# Side-chain replacements in a minibinder against uroporphyrin-III C-methyltransferase

Target, uroporphyrin-III C-methyltransferase: MSMITIKRVYSDPEDADGFRVLVDRIWPRGMSKENAKLDLWMKDVAPSNELRKWFSHDPDKWDEFKTRYLKELEDKKELITHLKSLEYTNKTLTLIYSARDEKHNNAVVLRELLNKTLGD

Starting minibinder: PELSASGMSKAERDELRRLALRVTYDAHQAVKNSKKLSPAEKRAAYELIFQPLIIITKGLWKADQ

All structures and binding outcomes described here were predicted by computation, and none was measured in a laboratory.

## Tyr25 to Phe and Phe50 to Tyr

The first design changed binder Tyr25 to Phe in helix 1 and Phe50 to Tyr in helix 2. Tyr25 had rested against target Lys77 and Glu78, and Phe50 against target Ser85 and Tyr88. The design ranked far lower than the start and was dropped. It could not be placed confidently on the target, so neither the lost hydroxyl nor the added one could be singled out.

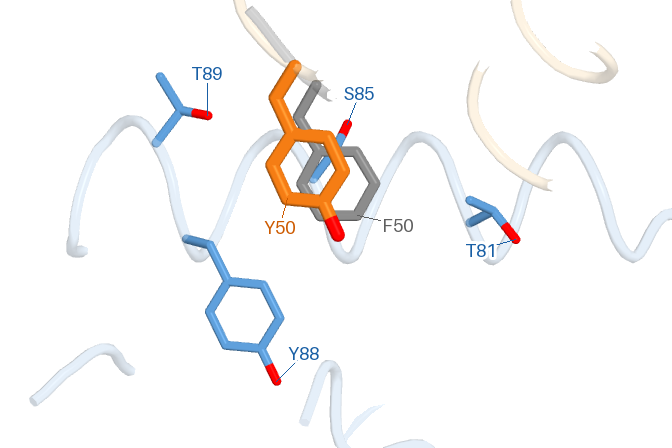
Binder Phe50 (gray) to Tyr (orange), with target Thr81, Ser85, Tyr88 and Thr89 in blue. Each close-up shows one of several predicted models, with close polar atoms joined by dashes; the text goes by what most predictions agree on, which may be fewer bonds.

## Leu48 to Ala

Binder Leu48, in helix 2, had no lasting contact with the target and was shortened to Ala. The design ranked higher and became the best so far. Ala48 made no lasting contact either, leaving the gain unexplained.

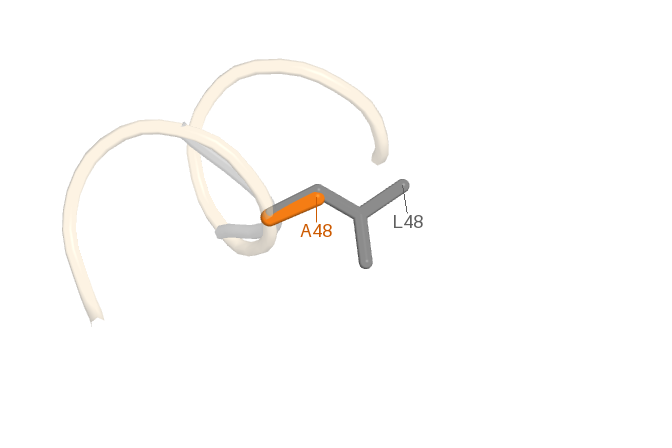
Binder Leu48 to Ala, with no target residue near enough to show.

## His28 to Val and Gln51 to Lys

Next came binder His28 to Val in helix 1 and Gln51 to Lys in helix 2. His28 had leaned on target Thr81, while Gln51 had grazed target Thr89. The modelled interface improved, and both replacements were kept.

Val28 and binder Tyr46 now met target Leu118, and Lys51 had no steady partner. The new hydrophobic contacts may have outweighed the loss of hydrogen bonds to target Tyr88 and His82 and of contact with target Leu79, though neither replacement was tested alone.

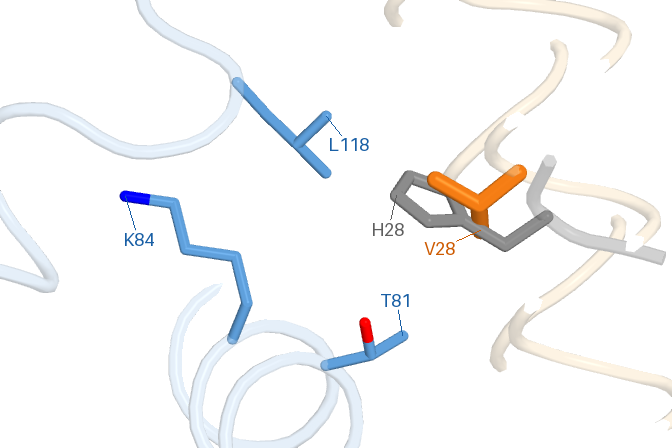
Binder His28 to Val, beside target Thr81, Lys84 and Leu118.

## Phe50 to Leu

Binder Phe50, whose ring lay against target Ser85, Tyr88 and Leu118, was changed to Leu. This ranked far below the best design so far. No reliable bound arrangement emerged, suggesting that a smaller, branched hydrophobic group could not stand in for the flat ring.

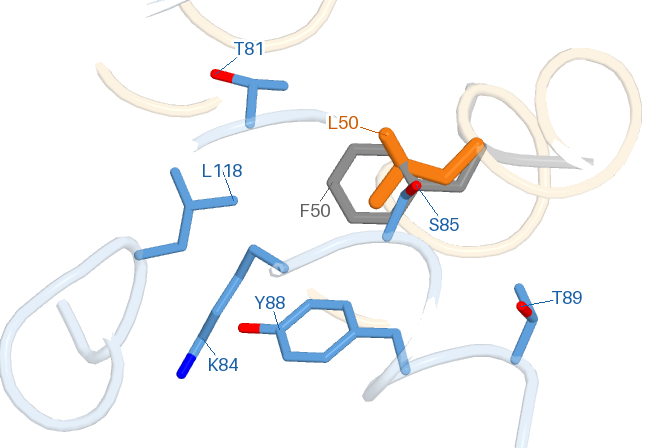
Binder Phe50 to Leu, near target Ser85, Tyr88 and Leu118.

## Arg22 to Tyr, Ile54 to Met and Lys58 to Met

This design combined binder Arg22 to Tyr, Ile54 to Met and Lys58 to Met. In helix 1, Arg22 had formed a salt bridge with target Glu78. In helix 2, Ile54 had contacted target Ser85, Leu86 and Thr89, and Lys58 had brushed target Phe19. The modelled interface deteriorated sharply.

Met58 settled against Phe19, but Tyr22 lost the salt bridge and Met54 lost Ser85. The cost could not be assigned to any one replacement.

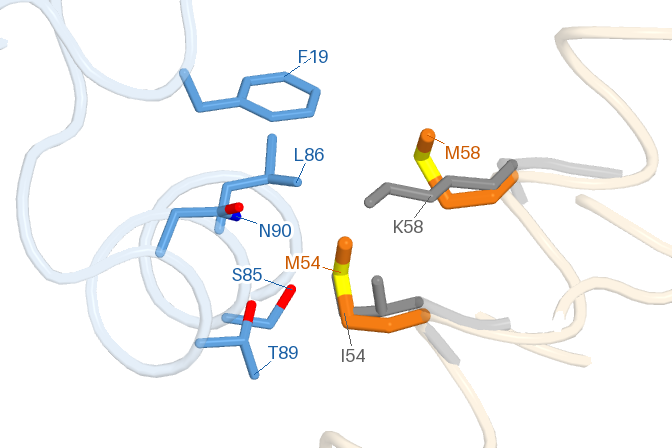
Binder Ile54 to Met and Lys58 to Met, with target Phe19, Ser85, Leu86 and Thr89.

## Ser9 to Thr and Lys51 to Gln

Binder Ser9 to Thr, in a loop, was paired with Lys51 to Gln. Neither old residue had steadily touched the target. The ranking was about the same, and the pair was not kept. Thr9 found no partner and Gln51 only skimmed target Thr89. The tolerance for Gln51 hinted that the earlier gain owed more to Val28 than to Lys51.

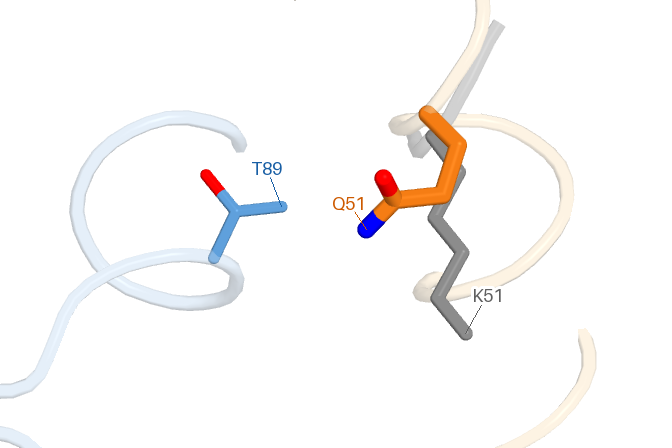
Binder Lys51 to Gln, beside target Thr89.

## Arg22 to Asn, Tyr46 to Phe and Glu47 to Lys

Binder Arg22 to Asn came with Tyr46 to Phe and Glu47 to Lys in helix 2. Arg22 had paired with target Glu78, Tyr46 had lain against target Tyr88 and Leu118, and Glu47 had just reached Tyr88. The design ranked lower.

Asn22 lost the salt bridge, while Phe46 and Lys47 kept the old contacts. Binder Arg43 gained a salt bridge to target Asp120, and binder Thr57 a hydrogen bond to target His82, so the contacts gave no clear reason for the decline.

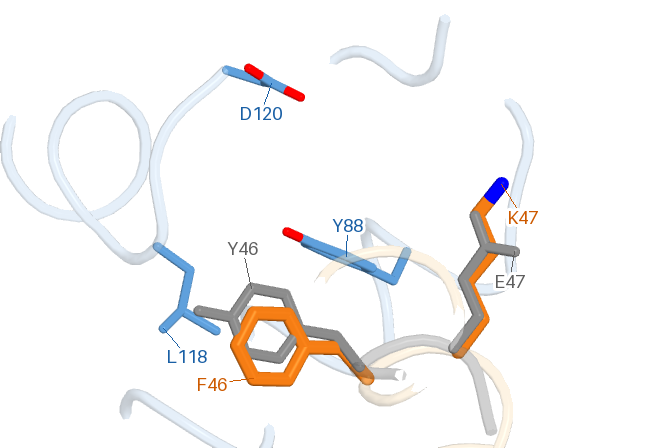
Binder Tyr46 to Phe and Glu47 to Lys, with target Tyr88, Leu118 and Asp120.

## Ala20 to Ser

Binder Ala20, a helix 1 residue without steady target contact, became Ser. The design ranked level with the best so far and was set aside. Binder Trp61 gained contact with target Trp41, but Ser20 itself stayed out of the interface, probably why its hydroxyl mattered little.

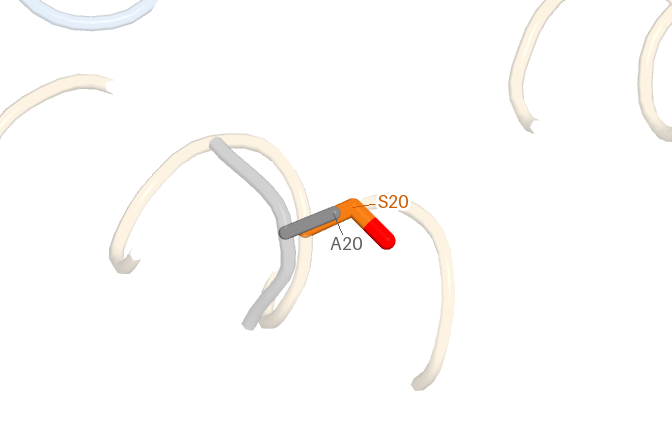
Binder Ala20 to Ser, with no target residue close enough to draw.

## Leu21 to Pro, Arg22 to Gln and Gln65 to Arg

Binder Leu21 to Pro and Arg22 to Gln altered helix 1, and Gln65 to Arg altered the chain's end. Leu21 had contacted target His82, Arg22 had bridged to target Glu78, and Gln65 had grazed target Lys33. The ranking hardly moved, and none was retained.

Pro21 touched Glu78 and His82, Gln22 lay against Glu78, and Arg65 had no steady partner. Binder Thr57 and Trp61 gained hydrogen bonds to target His82 and the target Leu38 backbone, respectively, perhaps offsetting the strain proline usually puts on a helix.

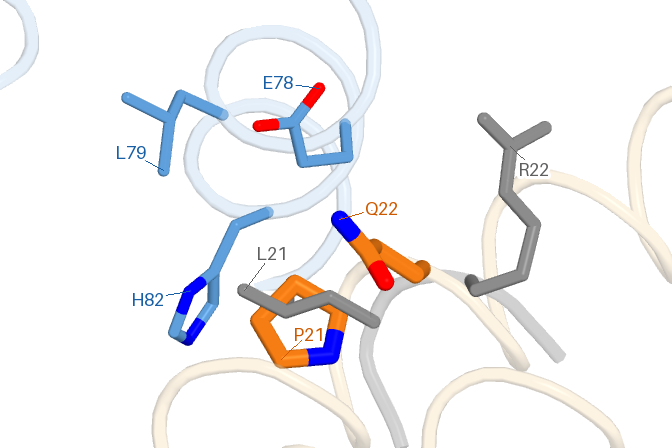
Binder Leu21 to Pro and Arg22 to Gln, with target Glu78, Leu79 and His82.

## Arg22 to Asn

Binder Arg22 to Asn was then tested alone, removing the charged partner of target Glu78. The modelled interface was about as good as before, and Arg22 stayed. Asn22 scarcely reached Glu78, so the salt bridge appeared dispensable, as solvent-exposed charge pairs often are. The earlier decline with Asn22 therefore probably involved Phe46, Lys47 or the combination.

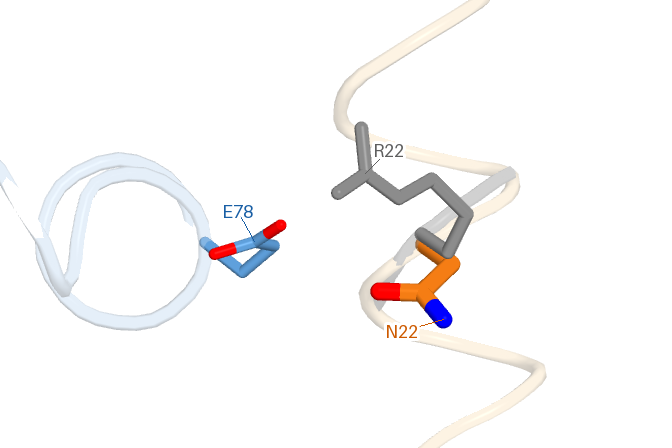
Binder Arg22 to Asn, beside target Glu78.

## Pro39 to Glu

Binder Pro39, early in helix 2, had touched target Asp120 and was changed to Glu. The ranking was essentially unchanged, and Pro39 remained. Glu39 made no steady contact, suggesting that the touch on Asp120 had contributed little.

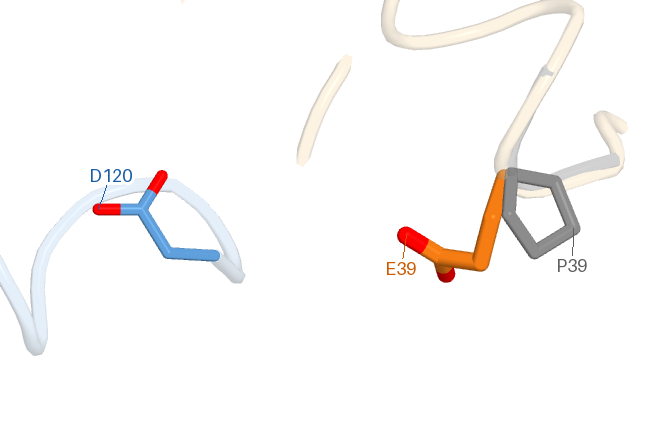
Binder Pro39 to Glu, near target Asp120.

## Phe50 to Asn

Binder Phe50 to Asn put a small polar amide where the ring had met target Ser85, Tyr88 and Leu118. The design ranked far lower. Its position on the target was uncertain, plausibly because Asn could not supply the ring's broad nonpolar surface.

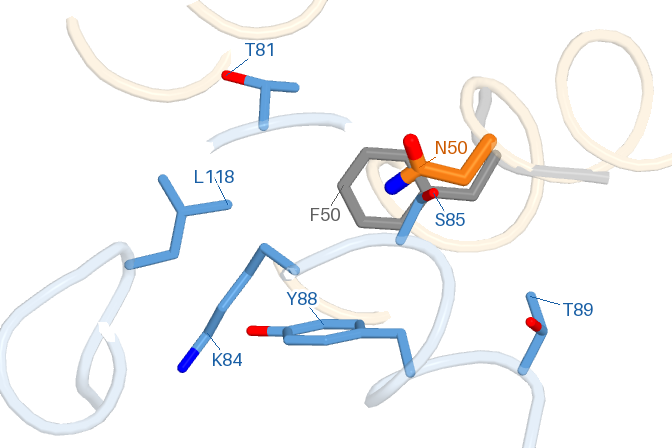
Binder Phe50 to Asn, overlaid on the earlier design's pose, with target Ser85, Tyr88 and Leu118.

## Leu21 to Phe, Glu47 to Arg and Phe50 to Ala

The binder next received Leu21 to Phe, Glu47 to Arg and Phe50 to Ala. Leu21 had touched target His82, Glu47 had brushed target Tyr88, and Phe50 had spanned target Ser85, Tyr88 and Leu118. A large deterioration of the modelled interface followed.

Phe21 added target Leu79 and Arg47 lay against target Tyr88 and Thr89, but Ala50 reached only Ser85. Given the single replacements at position 50, the missing ring was the likeliest cause.

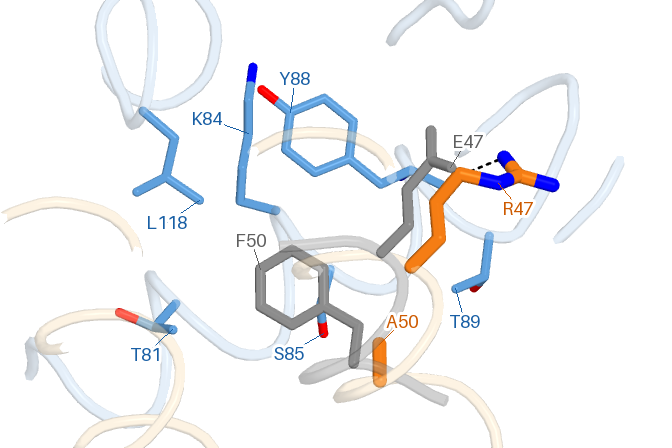
Binder Phe50 to Ala and Glu47 to Arg, with target Ser85, Tyr88, Thr89 and Leu118.

## Arg43 to Lys, Glu47 to Lys and Phe50 to Tyr

Binder Arg43 to Lys, Glu47 to Lys and Phe50 to Tyr all lay in helix 2. Arg43 and Glu47 had lightly touched target Tyr88, while Phe50 had covered target Ser85, Tyr88 and Leu118. This design ranked far lower.

Both lysines contacted Tyr88, with Lys43 adding a backbone hydrogen bond. However, binder Tyr50, Val28 and Tyr46 all lacked contact with Leu118, and Tyr46 also lost Tyr88. The added hydroxyl may have disturbed this hydrophobic cluster, though Tyr50 was never tested alone.

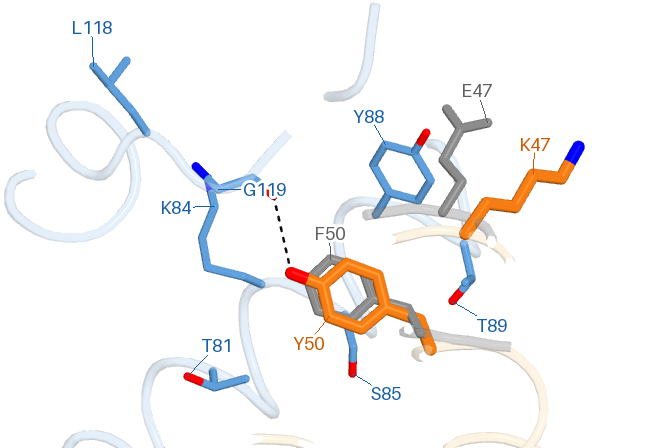
Binder Phe50 to Tyr and Glu47 to Lys, with target Ser85, Tyr88 and Leu118.

## Ala20 to Ser, Lys51 to Gln and Ile54 to Leu

Binder Ala20 to Ser and Lys51 to Gln returned alongside Ile54 to Leu. Of the old residues, only Ile54 had steady contacts, with target Ser85, Leu86 and Thr89. The modelled interface improved greatly, and all three were carried forward.

Ser20 had no partner, Gln51 grazed Thr89, and Leu54 kept only Thr89. Farther along, binder Thr57 met target Leu40 and hydrogen-bonded to target His82, while binder Trp61 hydrogen-bonded to the target Leu38 backbone. Since Ser20 and Gln51 had made little difference earlier, Leu54 was the likeliest contributor. Leucine suits a helix better than beta-branched isoleucine and may have let this stretch seat more comfortably.

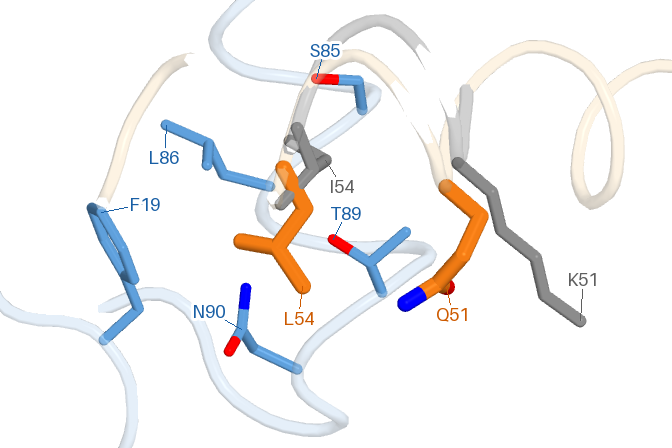
Binder Ile54 to Leu and Lys51 to Gln, with target Phe19, Ser85, Leu86 and Thr89.

## Arg22 to Gln and Trp61 to Tyr

Binder Arg22 to Gln accompanied Trp61 to Tyr, late in helix 2. Arg22 had paired with target Glu78, and Trp61 had stretched along the target loop from Leu38 to Trp41, hydrogen-bonding to its backbone. The design fell far below the best so far.

Gln22 hydrogen-bonded to Glu78, but Tyr61 retained only target Leu40, and binder Leu53 and Thr57 lost interactions with target His82. As Gln22 had been tolerated before, loss of the large indole was the more probable cause.

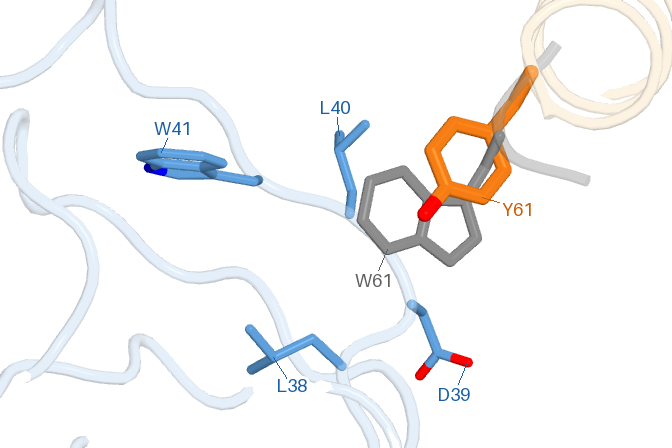
Binder Trp61 to Tyr, with target Leu38, Asp39, Leu40 and Trp41.

## Ser4 to Asp

Binder Ser4, in the opening loop and without steady target contact, became Asp. The design ranked higher, and the replacement was kept. Asp4 had no steady partner either. Binder Leu54 gained contact with target Phe19, but how Asp4 helped was unclear.

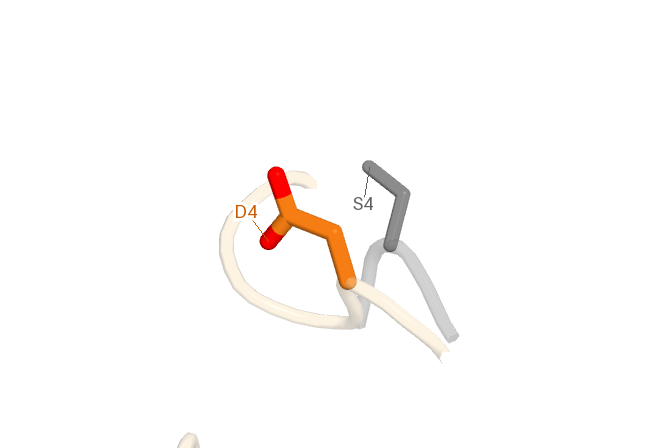
Binder Ser4 to Asp, with no target residue within drawing distance.

## Phe50 to Leu, revisited

Binder Phe50 still rested on target Ser85, Tyr88 and Leu118 when Phe50 to Leu was repeated. Again the design ranked far lower and could not be positioned reliably. The gains elsewhere had apparently not reduced the need for the ring.

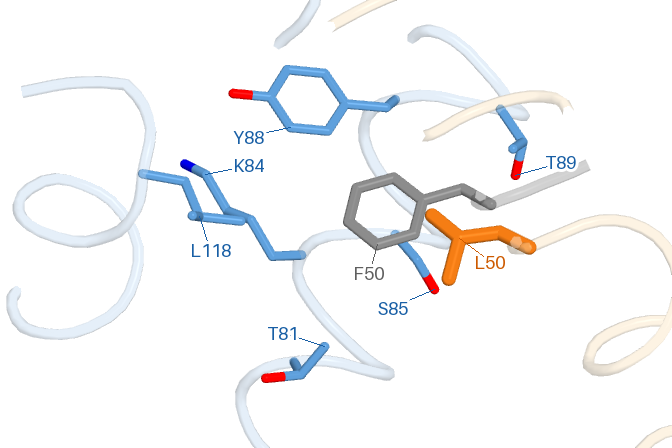
Binder Phe50 to Leu, with target Lys84, Ser85, Tyr88 and Leu118.

## Arg22 to Lys, Arg43 to Asn and Lys58 to Tyr

This design joined binder Arg22 to Lys, Arg43 to Asn and Lys58 to Tyr. Arg22 had bridged to target Glu78, Arg43 had lain against target Tyr88, and Lys58 had brushed target Phe19. The modelled interface deteriorated severely.

Lys22 scarcely reached Glu78, Asn43 hydrogen-bonded to Tyr88, and Tyr58 had no steady partner. Binder Leu54 lost Phe19, Thr57 lost target Leu40, and Trp61 lost its hydrogen bond. Bulky Tyr58 may have unsettled these neighbours, but its effect was not isolated.

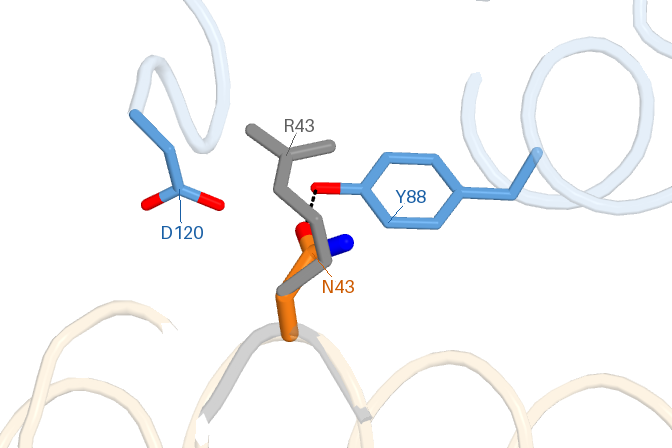
Binder Arg43 to Asn, with target Tyr88 and Asp120.

## Ser4 to Asp, Ala20 to Ser, His28 to Val, Leu48 to Ala and Ile54 to Leu

The best design overall carried these five replacements, with position 51 back at its original Gln. It ranked far higher than the start, and its interface was predicted with confidence.

Final minibinder: PELDASGMSKAERDELRRLSLRVTYDAVQAVKNSKKLSPAEKRAAYEAIFQPLLIITKGLWKADQ

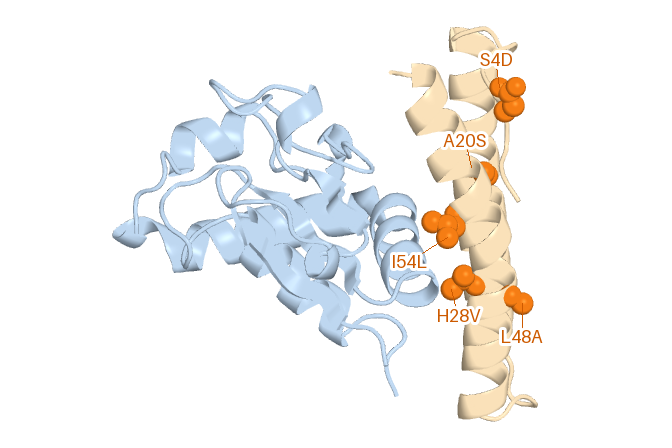
The final complex, with the target in pale blue, the binder in pale orange and side chains that differ from the start as orange spheres.

## What this target wants from a binder

The predictions favored two aromatic anchors on binder helix 2: Phe50 against target Ser85, Tyr88 and Leu118, and Trp61 along the target loop from Leu38 to Trp41. Between them, they favored Leu at binder position 54, facing target Phe19 and Thr89. Binder Leu53 and Thr57, never varied, offered target His82 a nonpolar surface and a hydrogen bond. Binder Val28 and Tyr46 completed the hydrophobic cluster around Leu118, while binder Leu21 lay against His82 and Tyr25 against target Lys77 and Glu78.

The salt bridge from binder Arg22 appeared optional, whereas Asp4 and Ala48 helped without steady target contacts. The predictions argued against smaller or more polar side chains at position 50, where every replacement came with a large drop. Less certainly, because they came with other changes, Tyr at position 61 and Met or Tyr at position 58 were also best avoided.